Reading a nanobody interface on fungal cofilin

The target was a fungal cofilin, an actin-binding protein: MASGVGINDQCLDIYQDLKLKHKYKYITFKLNDAFTEVVVDKAAETGTFDDFVGSLQATECRYAVFDFDYEKEGEGKRNKIVFISWIPGDSKLKARMVYASSLNNFAKAIEPQVQIQANDFDDIEFQAVLDKINRV

The starting binder was a 119-residue nanobody: QVQLVESGGGLVQAGGSLRLSCAASGSISNILFMGWYRQAPGKQRELVAAILFGVREGYADSVKGRFTISRDNAKNTVYLQMNSLKPGDTAVYYCNLELKRGPSAIEYWGQGTQVTVSS

Structure prediction before any mutation:
């Protein structure tokens, strides 16, 4: 990719631990200080969706994957891996530009079942996410 | 290796227009970011307009609709068209270029050009 932003190999490795080994409940990713590649920020072995949302900062961008557990009436318990781009309006302009332009390339590497683009906390409210999950 | 030379600054009355130019010379490849920053007295330097990967433009809210960033790839030149200027736009304007070198970036700055908007 000649677009300028790469993906640190650790990102894909740790994602496979979430996807295949269920070692993590969620992982957050960030751009390094030079804005040249996506790197791992945090990997949490446990936590609710609300714990994940509580870890987000209103002034800082992140990408994340969350192994979202839910119950579908008549079909029992299910899970889906949700990819979240957190690009809040109060973050710096340069960060918003680079995270937005890098989003599709990183999401393709993750191949998530559900994608959510969030600009404020209303965009990642639990019921809003559940509604999107039920449409796929 | 890379030199950036700004031009086009000056004194202008409110409501007027200026066009800033930033000519880049040297070995230019793997462009990450081309931007215009400004710094007013007593304030921190702020990003005003930028081109990411040569095609995606972004603007600070304070200048949206009034400023336009563009580039001439043949001349390695970046422009900032500033219309409807306000006294609050008074600042030294700096050109910035970032090139990717593996996981690192190399950053270049011009010396700045003064823009003064009189009421």
């Amino acid at each position: 990719m000649a677009s300028g932003v790469g993906i640190n190999d650790q990102c894909l490795d740790i994602y496979q631990d979430l996807k295949l080994k269920h070692k993590y409940k969620y992982i957050t990713f960030k751009l390094n200080d030079a804005f040249t590649e996506v790197v791992v920020d945090k990997a949490a072995e446990t936590g609710t969706f609300d714990d994940f949302v509580g870890s987000l900062q209103a002034t800082e961008c992140r990408y994340a994957v969350f192994d979202f557990d839910y119950e579908k009436e008549g079909e029992g318990k299910r899970n889906k891996i949700v990819f979240i781009s957190w690009i809040p309006g109060d973050s710096k302009l340069k960060a918003r530009m680079v995270y937005a332009s890098s989003l599709n390339n990183f999401a393709k590497a993750i191949e998530p079942q559900v994608q959510i683009q969030a600009n404020d906390f209303d965009d990642i409210e639990f019921q809003a996410v559940l509604d999107k999950i039920n449409r796929v | 290796q890379v030199q950036l030379v700004e031009s086009g600054g000056g004194l202008v009355q409110a409501g007027g227009s200026l066009r800033l130019s930033c000519a880049a010379s040297g070995s230019i490849s793997n462009i990450l970011f081309m931007g215009w920053y400004r710094q007013a007295p007593g304030k921190q330097r702020e990003l005003v307009a930028a081109i990411l990967f040569g095609v995606r433009e972004g603007y600070a809210d304070s200048v949206k609709g009034r400023f336009t960033i563009s580039r001439d790839n043949a001349k390695n030149t970046v422009y900032l068209q500033m219309n409807s200027l306000k006294p609050g736009d008074t600042a030294v304007y700096y050109c910035n270029l970032e090139l990717k070198r593996g996981p690192s970036a190399i950053e270049y700055w011009g010396q700045g050009t003064q823009v003064t908007v009189s009421s």

The site joined a helical patch of cofilin (L93, K94, M97, V98, S101) to loop residues near the N-terminus (A2 to G6) and at N32 and A34 to E37. All structures and binding effects here are model predictions, and experiments might show otherwise. Numbering runs sequentially along each chain, without an antibody scheme, and mutations always refer to the binder.

At the start, the binder's F33, L47, A50, L52 and R56 lay against the helical patch, and its E98 formed a salt bridge with target K94. The binder's L32, F53, K100 and P103 reached the loops. This design was the first baseline.

The first candidate was L52V+Y59W, both in CDR2. L52 had rested on target M97 and V98, while Y59 only grazed target L93. Here the pair was predicted to keep binding steady, and the baseline stayed. Valine kept both hydrophobic partners and added target S101, and tryptophan remained peripheral, suggesting some tolerance at both positions.

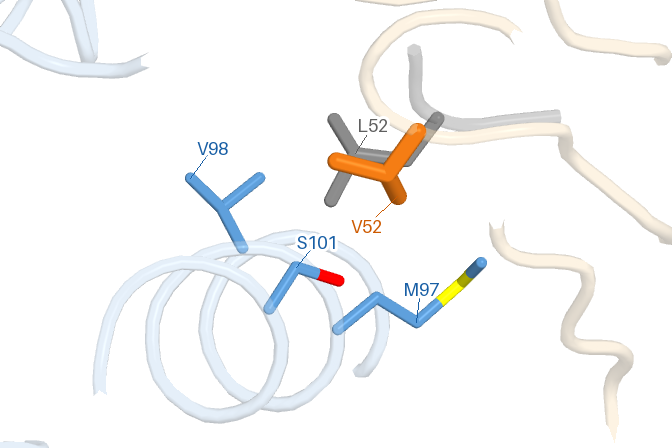
L52V beside target M97, V98 and S101, with the old side chain gray, the new one orange and target residues blue. Throughout, dashed lines are the polar contacts of just the one model drawn; the description keeps to bonds found in a majority of the models.

Next came F33W+G58S+A105V. F33, in CDR1, had leaned on target K94, while G58 skimmed target L93 and M97, and A105 skimmed target A34 and T36. Set against the baseline, the variant's predicted binding was far inferior, and it was dropped. No reliable bound structure emerged. All three mutations added bulk, but none could be singled out.

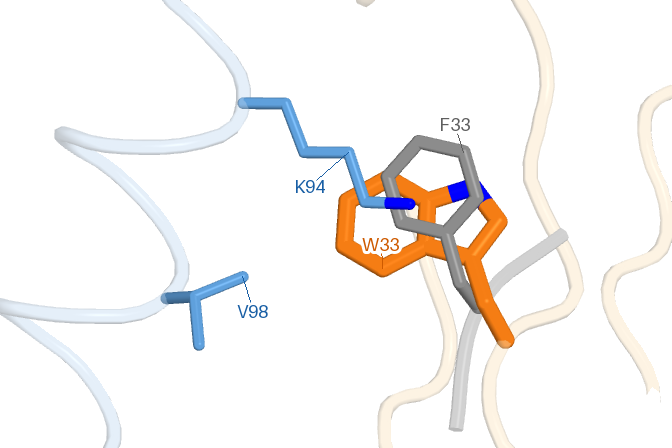
F33W with target K94 and V98.

K100M+G102R changed CDR3. K100 had touched target G4 and T36 and hydrogen-bonded to their backbones, whereas G102 hardly reached T36. With these mutations, the design likely ranked above the baseline as a binder, and replaced it. M100 lay against target T36, while R102 took over both backbone hydrogen bonds and contacted target G6 and T36. Arginine's long, donor-rich side chain plausibly suited the exposed loop backbone, though the gain belonged to the pair.

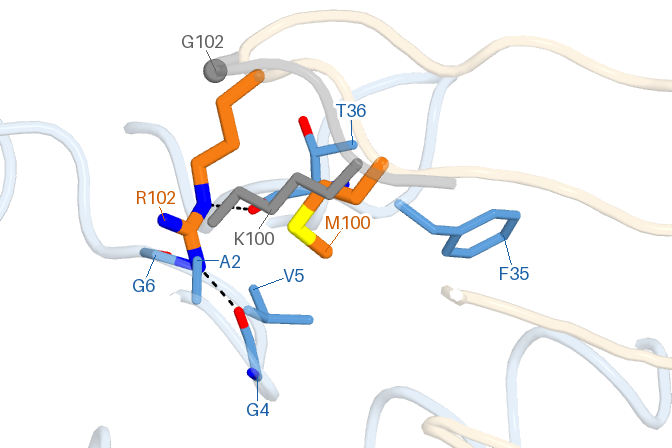
K100M+G102R among target G4, V5, G6, F35 and T36.

F33L+R56L+R102G altered the residues touching target K94, target S101 and the target loops, respectively. Here computed binding held about level, so the baseline was kept. L33 still met target K94, L56 made only glancing contacts, and G102 lost the arginine's hydrogen bonds. The binder's L32 and M100 gained contacts with target F35 and G4, respectively, perhaps compensating. R102 therefore seemed dispensable in this setting.

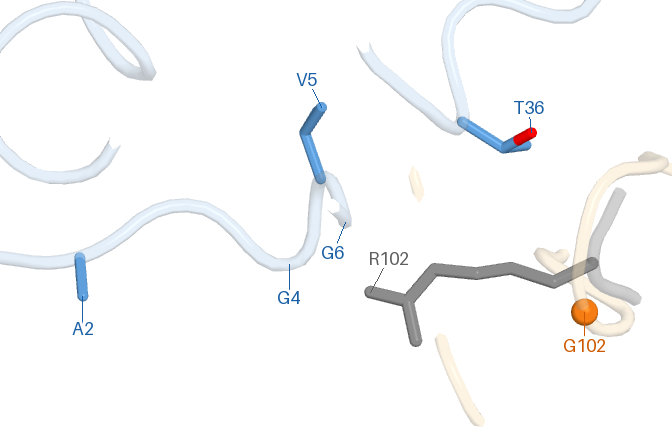
R102G near target G4, G6 and T36.

E98V+P103Y replaced the salt-bridge partner of target K94 and a proline whose backbone hydrogen-bonded to target N32 and T36. Compared with the baseline, modelled binding proved much weaker, and the candidate was discarded. It had no dependable docking arrangement. Losing the charge pair or the proline's hold on loop shape could each have been responsible.

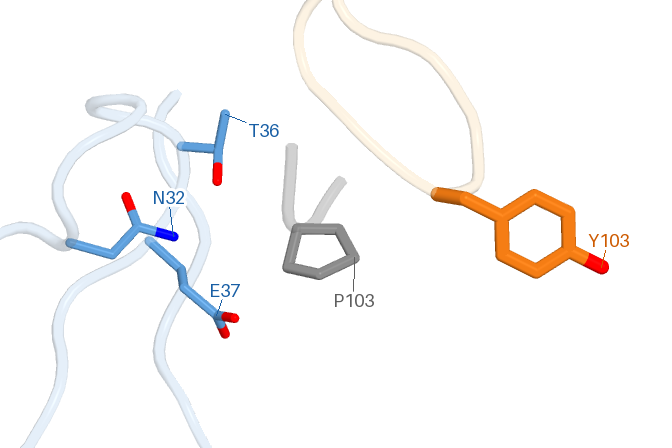
P103Y laid onto the earlier design's pose, with target N32, T36 and E37.

A50V+P103N changed the same proline along with a CDR2 alanine that sat against target M97. This design likely ranked far below the baseline and was set aside. Again the complex could not be placed with confidence. The binder retained E98, so that residue alone apparently could not protect against a looser CDR3 or crowding at position 50.

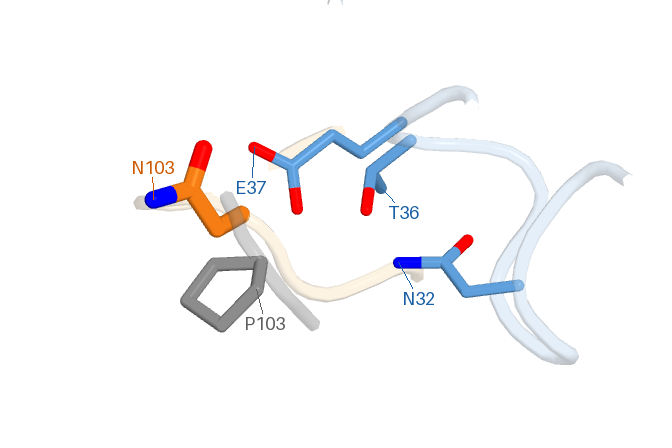
P103N with target N32, T36 and E37.

L52W+G58M+P103Y enlarged the leucine on target M97 and V98, the glycine bordering M97, and the proline at target N32 and T36. Here predicted binding fell sharply, leaving the baseline unchanged. No trustworthy complex was obtained. Two larger side chains may have crowded the helix, but the proline substitution was an equally plausible cause.

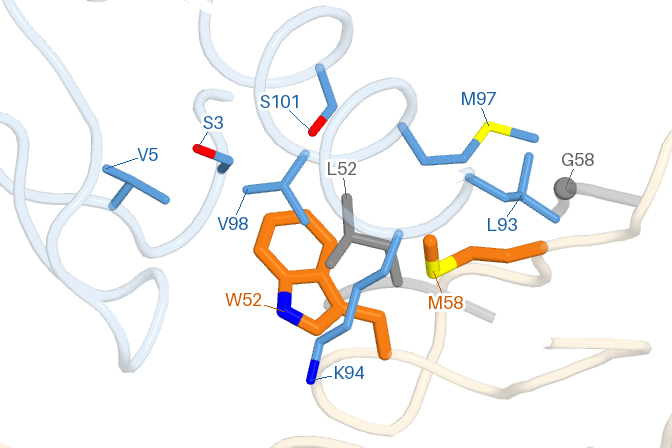
L52W+G58M near target L93, K94, M97, V98 and S101.

L32F+M34R lay in CDR1. L32 now only brushed target A34, F35 and T36, and the binder's M34 had no lasting contact. Against the baseline, predicted binding was superior, and both mutations were carried forward. F32 settled onto target T36, suggesting that the larger ring filled space leucine had left open. R34 made no lasting contact either, though an indirect contribution remained possible.

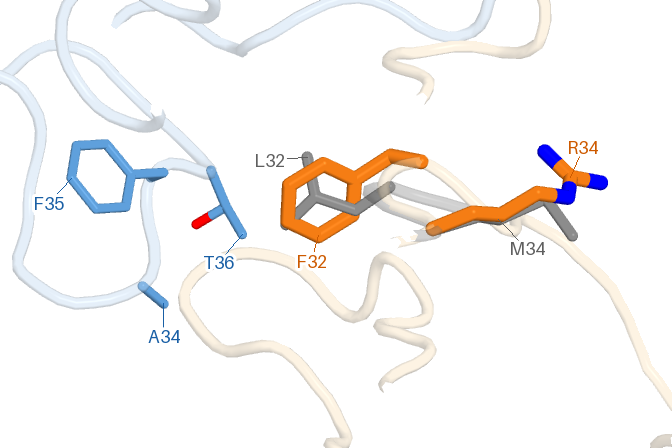
L32F+M34R with target A34, F35 and T36.

In F33W+R56K+E57I, the original residues had contacted target K94, contacted target S101 and grazed target M97, respectively. The design likely ranked above the baseline, and became the new one. W33 spanned target K94 and M97, while K56 and I57 only skimmed M97. The binder's F32 gained target F35 and V98, although R102 lost its hydrogen bond to target T36. The broad indole plausibly covered more of the lysine's hydrocarbon stem and the methionine. F33W had also appeared in the unsuccessful second candidate, so its effect probably depended on, or was masked by, the residues around it.

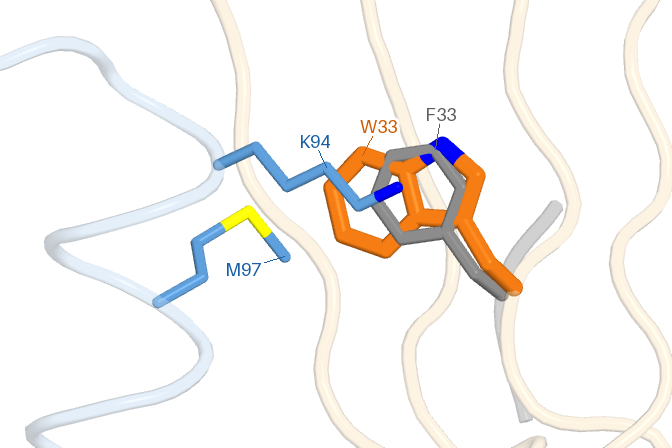
F33W against target K94 and M97.

F53Y+M100Y placed tyrosines where F53 had covered target G4 and V5, and M100 had met target T36. Here computed binding dropped steeply, and the baseline stood. Y53 touched target S3 and G4 but lost V5, while Y100 kept target T36 and hydrogen-bonded to the G4 backbone. Losing a hydrophobic partner may have mattered, but these contacts did not explain so large a fall.

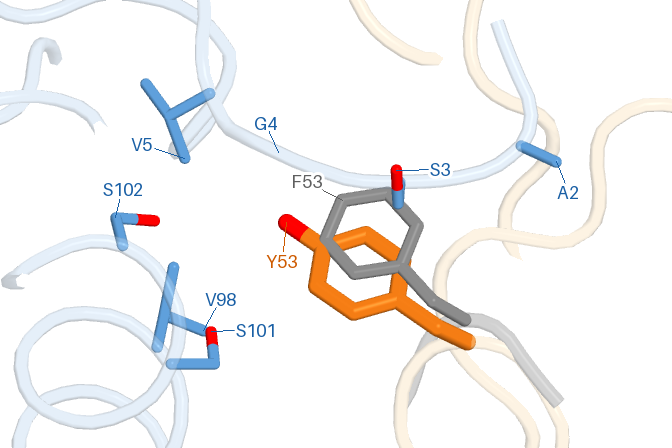
F53Y near target S3, G4, V5 and S101.

N30P+A50W changed a CDR1 residue without lasting target contact and the alanine now just touching target M97. The variant's modelled binding was far inferior to the baseline's, and it was not kept. Its position on cofilin was uncertain. Tryptophan may not have fitted beside the helix, or proline may have distorted CDR1.

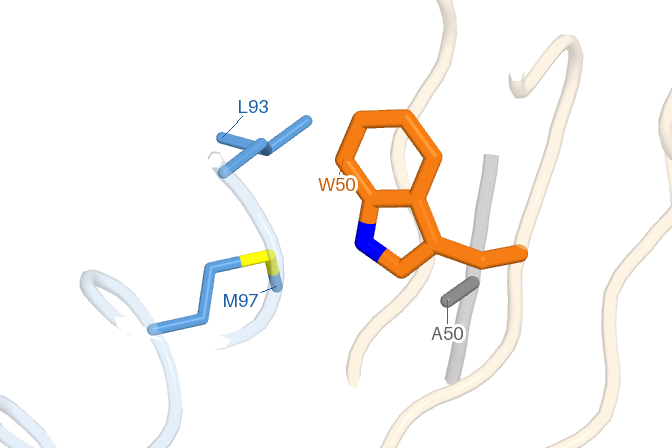
A50W with target L93 and M97.

F32L+F53W restored leucine where F32 had engaged target F35 and V98, and enlarged the ring on target G4 and V5. The design likely ranked below the baseline, which was retained. L32 only brushed the target loop, whereas W53 kept its partners and added target S3. The lost packing at position 32 was the more visible explanation, although it was not tested alone.

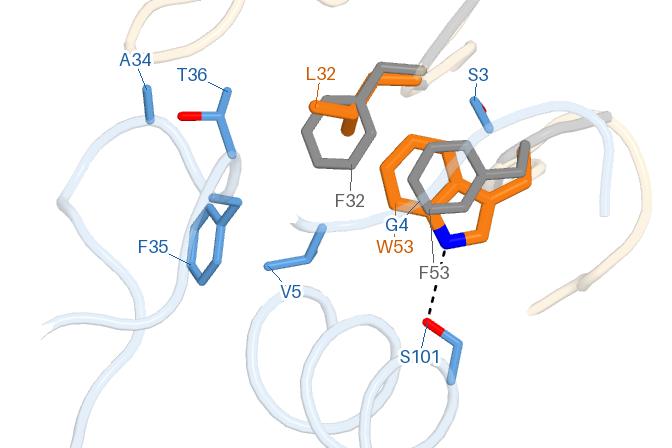
F32L+F53W with target S3, G4, V5, A34, F35 and T36.

A50Y+Y59R+R102L replaced light contacts with target M97 and L93, along with the arginine that hydrogen-bonded to target G4 and lay on G6 and T36. Here predicted binding declined greatly, and the candidate was rejected. The binder shifted: Y50 pressed on target M97, R59 lost contact, and L102 met target A34. The binder's L47 and L52 lost target K94 and V98, respectively, despite gains elsewhere. Since removing R102 had been tolerated earlier, bulk at position 50 was a reasonable suspect.

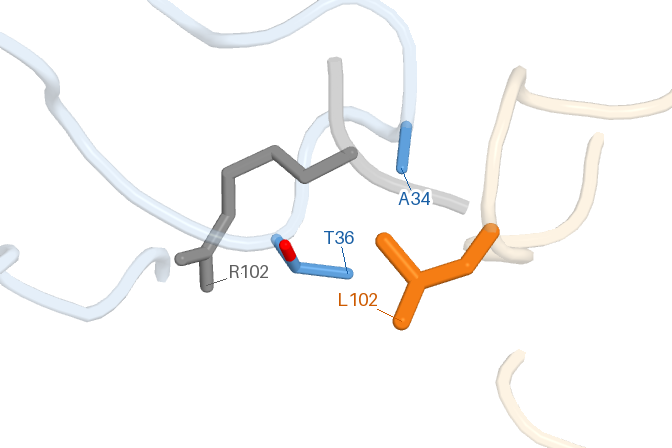
R102L with target A34 and T36, the old binder laid onto the new pose.

M100Q+P103Q changed two CDR3 residues at target T36, the proline also bonding to target N32. Measured against the baseline in the predictions, binding was inferior, so neither mutation was kept. Q100 gained target G4 and a hydrogen bond to the F35 backbone, but Q103 lost target N32, and the binder's R102 lost its loop contacts. CDR3 had probably rearranged.

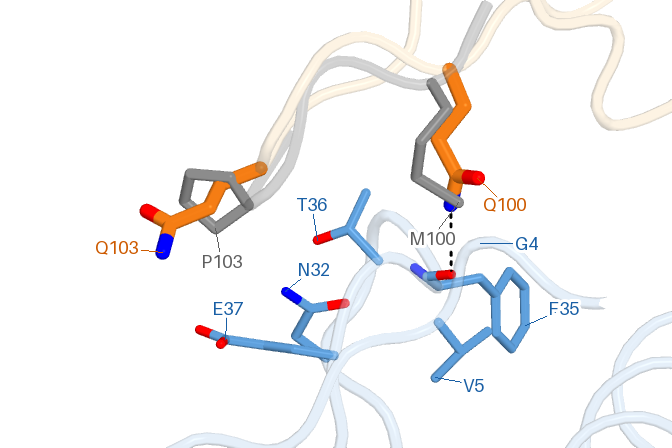
M100Q+P103Q with target G4, N32, F35 and T36.

F32Y+P103G+S104Y altered the ring on target F35 and V98, the same proline, and a serine skimming target A34 and T36. This design likely ranked below the baseline, which stayed. Y32 traded its packing for a hydrogen bond to the target F35 backbone, and Y104 remained marginal. G103 lost target N32 and the binder's R102 again disengaged, suggesting that proline had organized the loop.

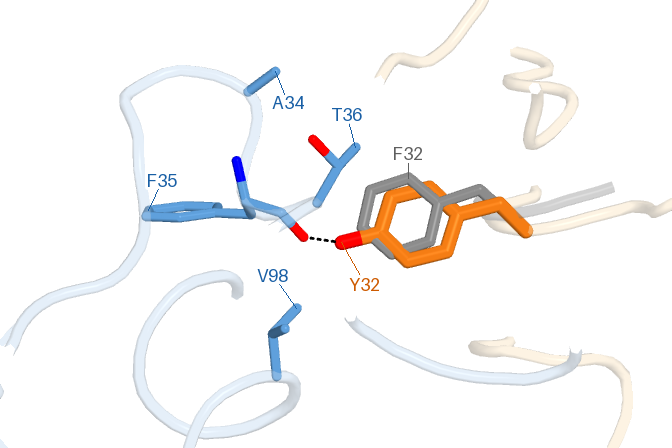
F32Y with target A34, F35, T36 and V98.

W33Y+Y59R+S104T replaced the indole on target K94 and M97 and two residues lightly touching target L93, A34 and T36. Here computed binding fell heavily, and the baseline remained. No convincing complex formed. A smaller ring alone was a doubtful explanation, because leucine had earlier been tolerated at position 33. Y59R, shared with another steep loss, was also suspect.

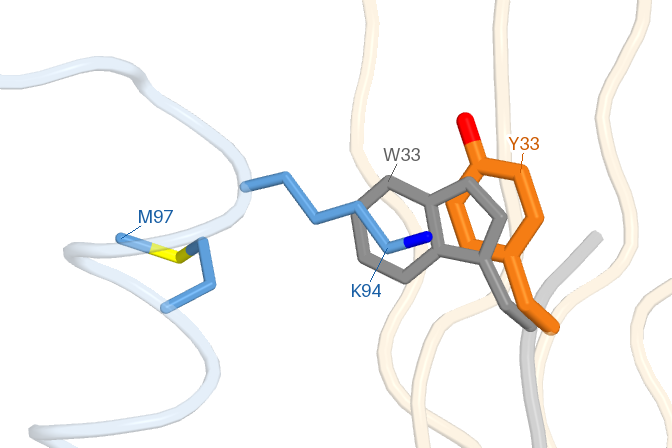
W33Y with target K94 and M97.

The best design overall carried L32F+F33W+M34R+R56K+E57I+K100M+G102R. It had a confidently modelled interface and was predicted to bind far better than the start.

Its sequence was: QVQLVESGGGLVQAGGSLRLSCAASGSISNIFWRGWYRQAPGKQRELVAAILFGVKIGYADSVKGRFTISRDNAKNTVYLQMNSLKPGDTAVYYCNLELMRRPSAIEYWGQGTQVTVSS

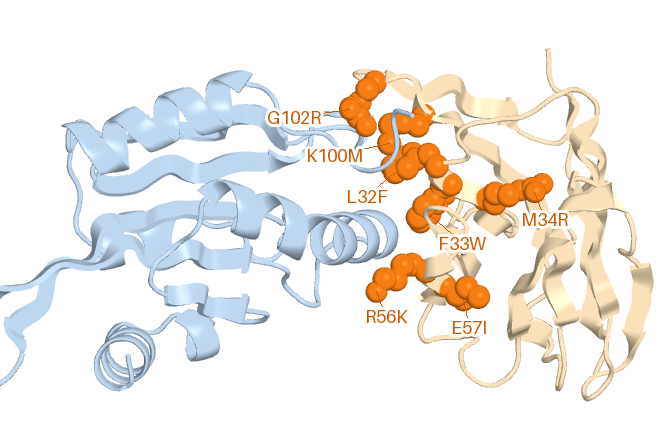
The final complex, with the target pale blue, the binder pale orange and side chains that differ from the start as orange spheres.

On cofilin's helical patch, the predictions favored hydrophobic coverage with a charge pair: binder W33 on target K94 and M97, binder L47 on target L93 and K94, a modest aliphatic residue at binder 52 on target M97 and V98, and binder E98 opposite target K94. Toward the loops, they favored phenylalanines at binder 32 and 53, meeting target F35 and V5, respectively. In CDR3 they favored M100 on target T36, the backbone hydrogen bonds of P103, and R102 reaching the target G4 backbone, though that arginine appeared replaceable.

The predictions disfavored every candidate that enlarged binder A50 or G58, replaced P103, or introduced Y59R. Added tyrosines at binder 32, 53 and 100 also accompanied losses, even where they brought a new hydrogen bond. Because mutations always came in groups, these remain patterns rather than isolated effects.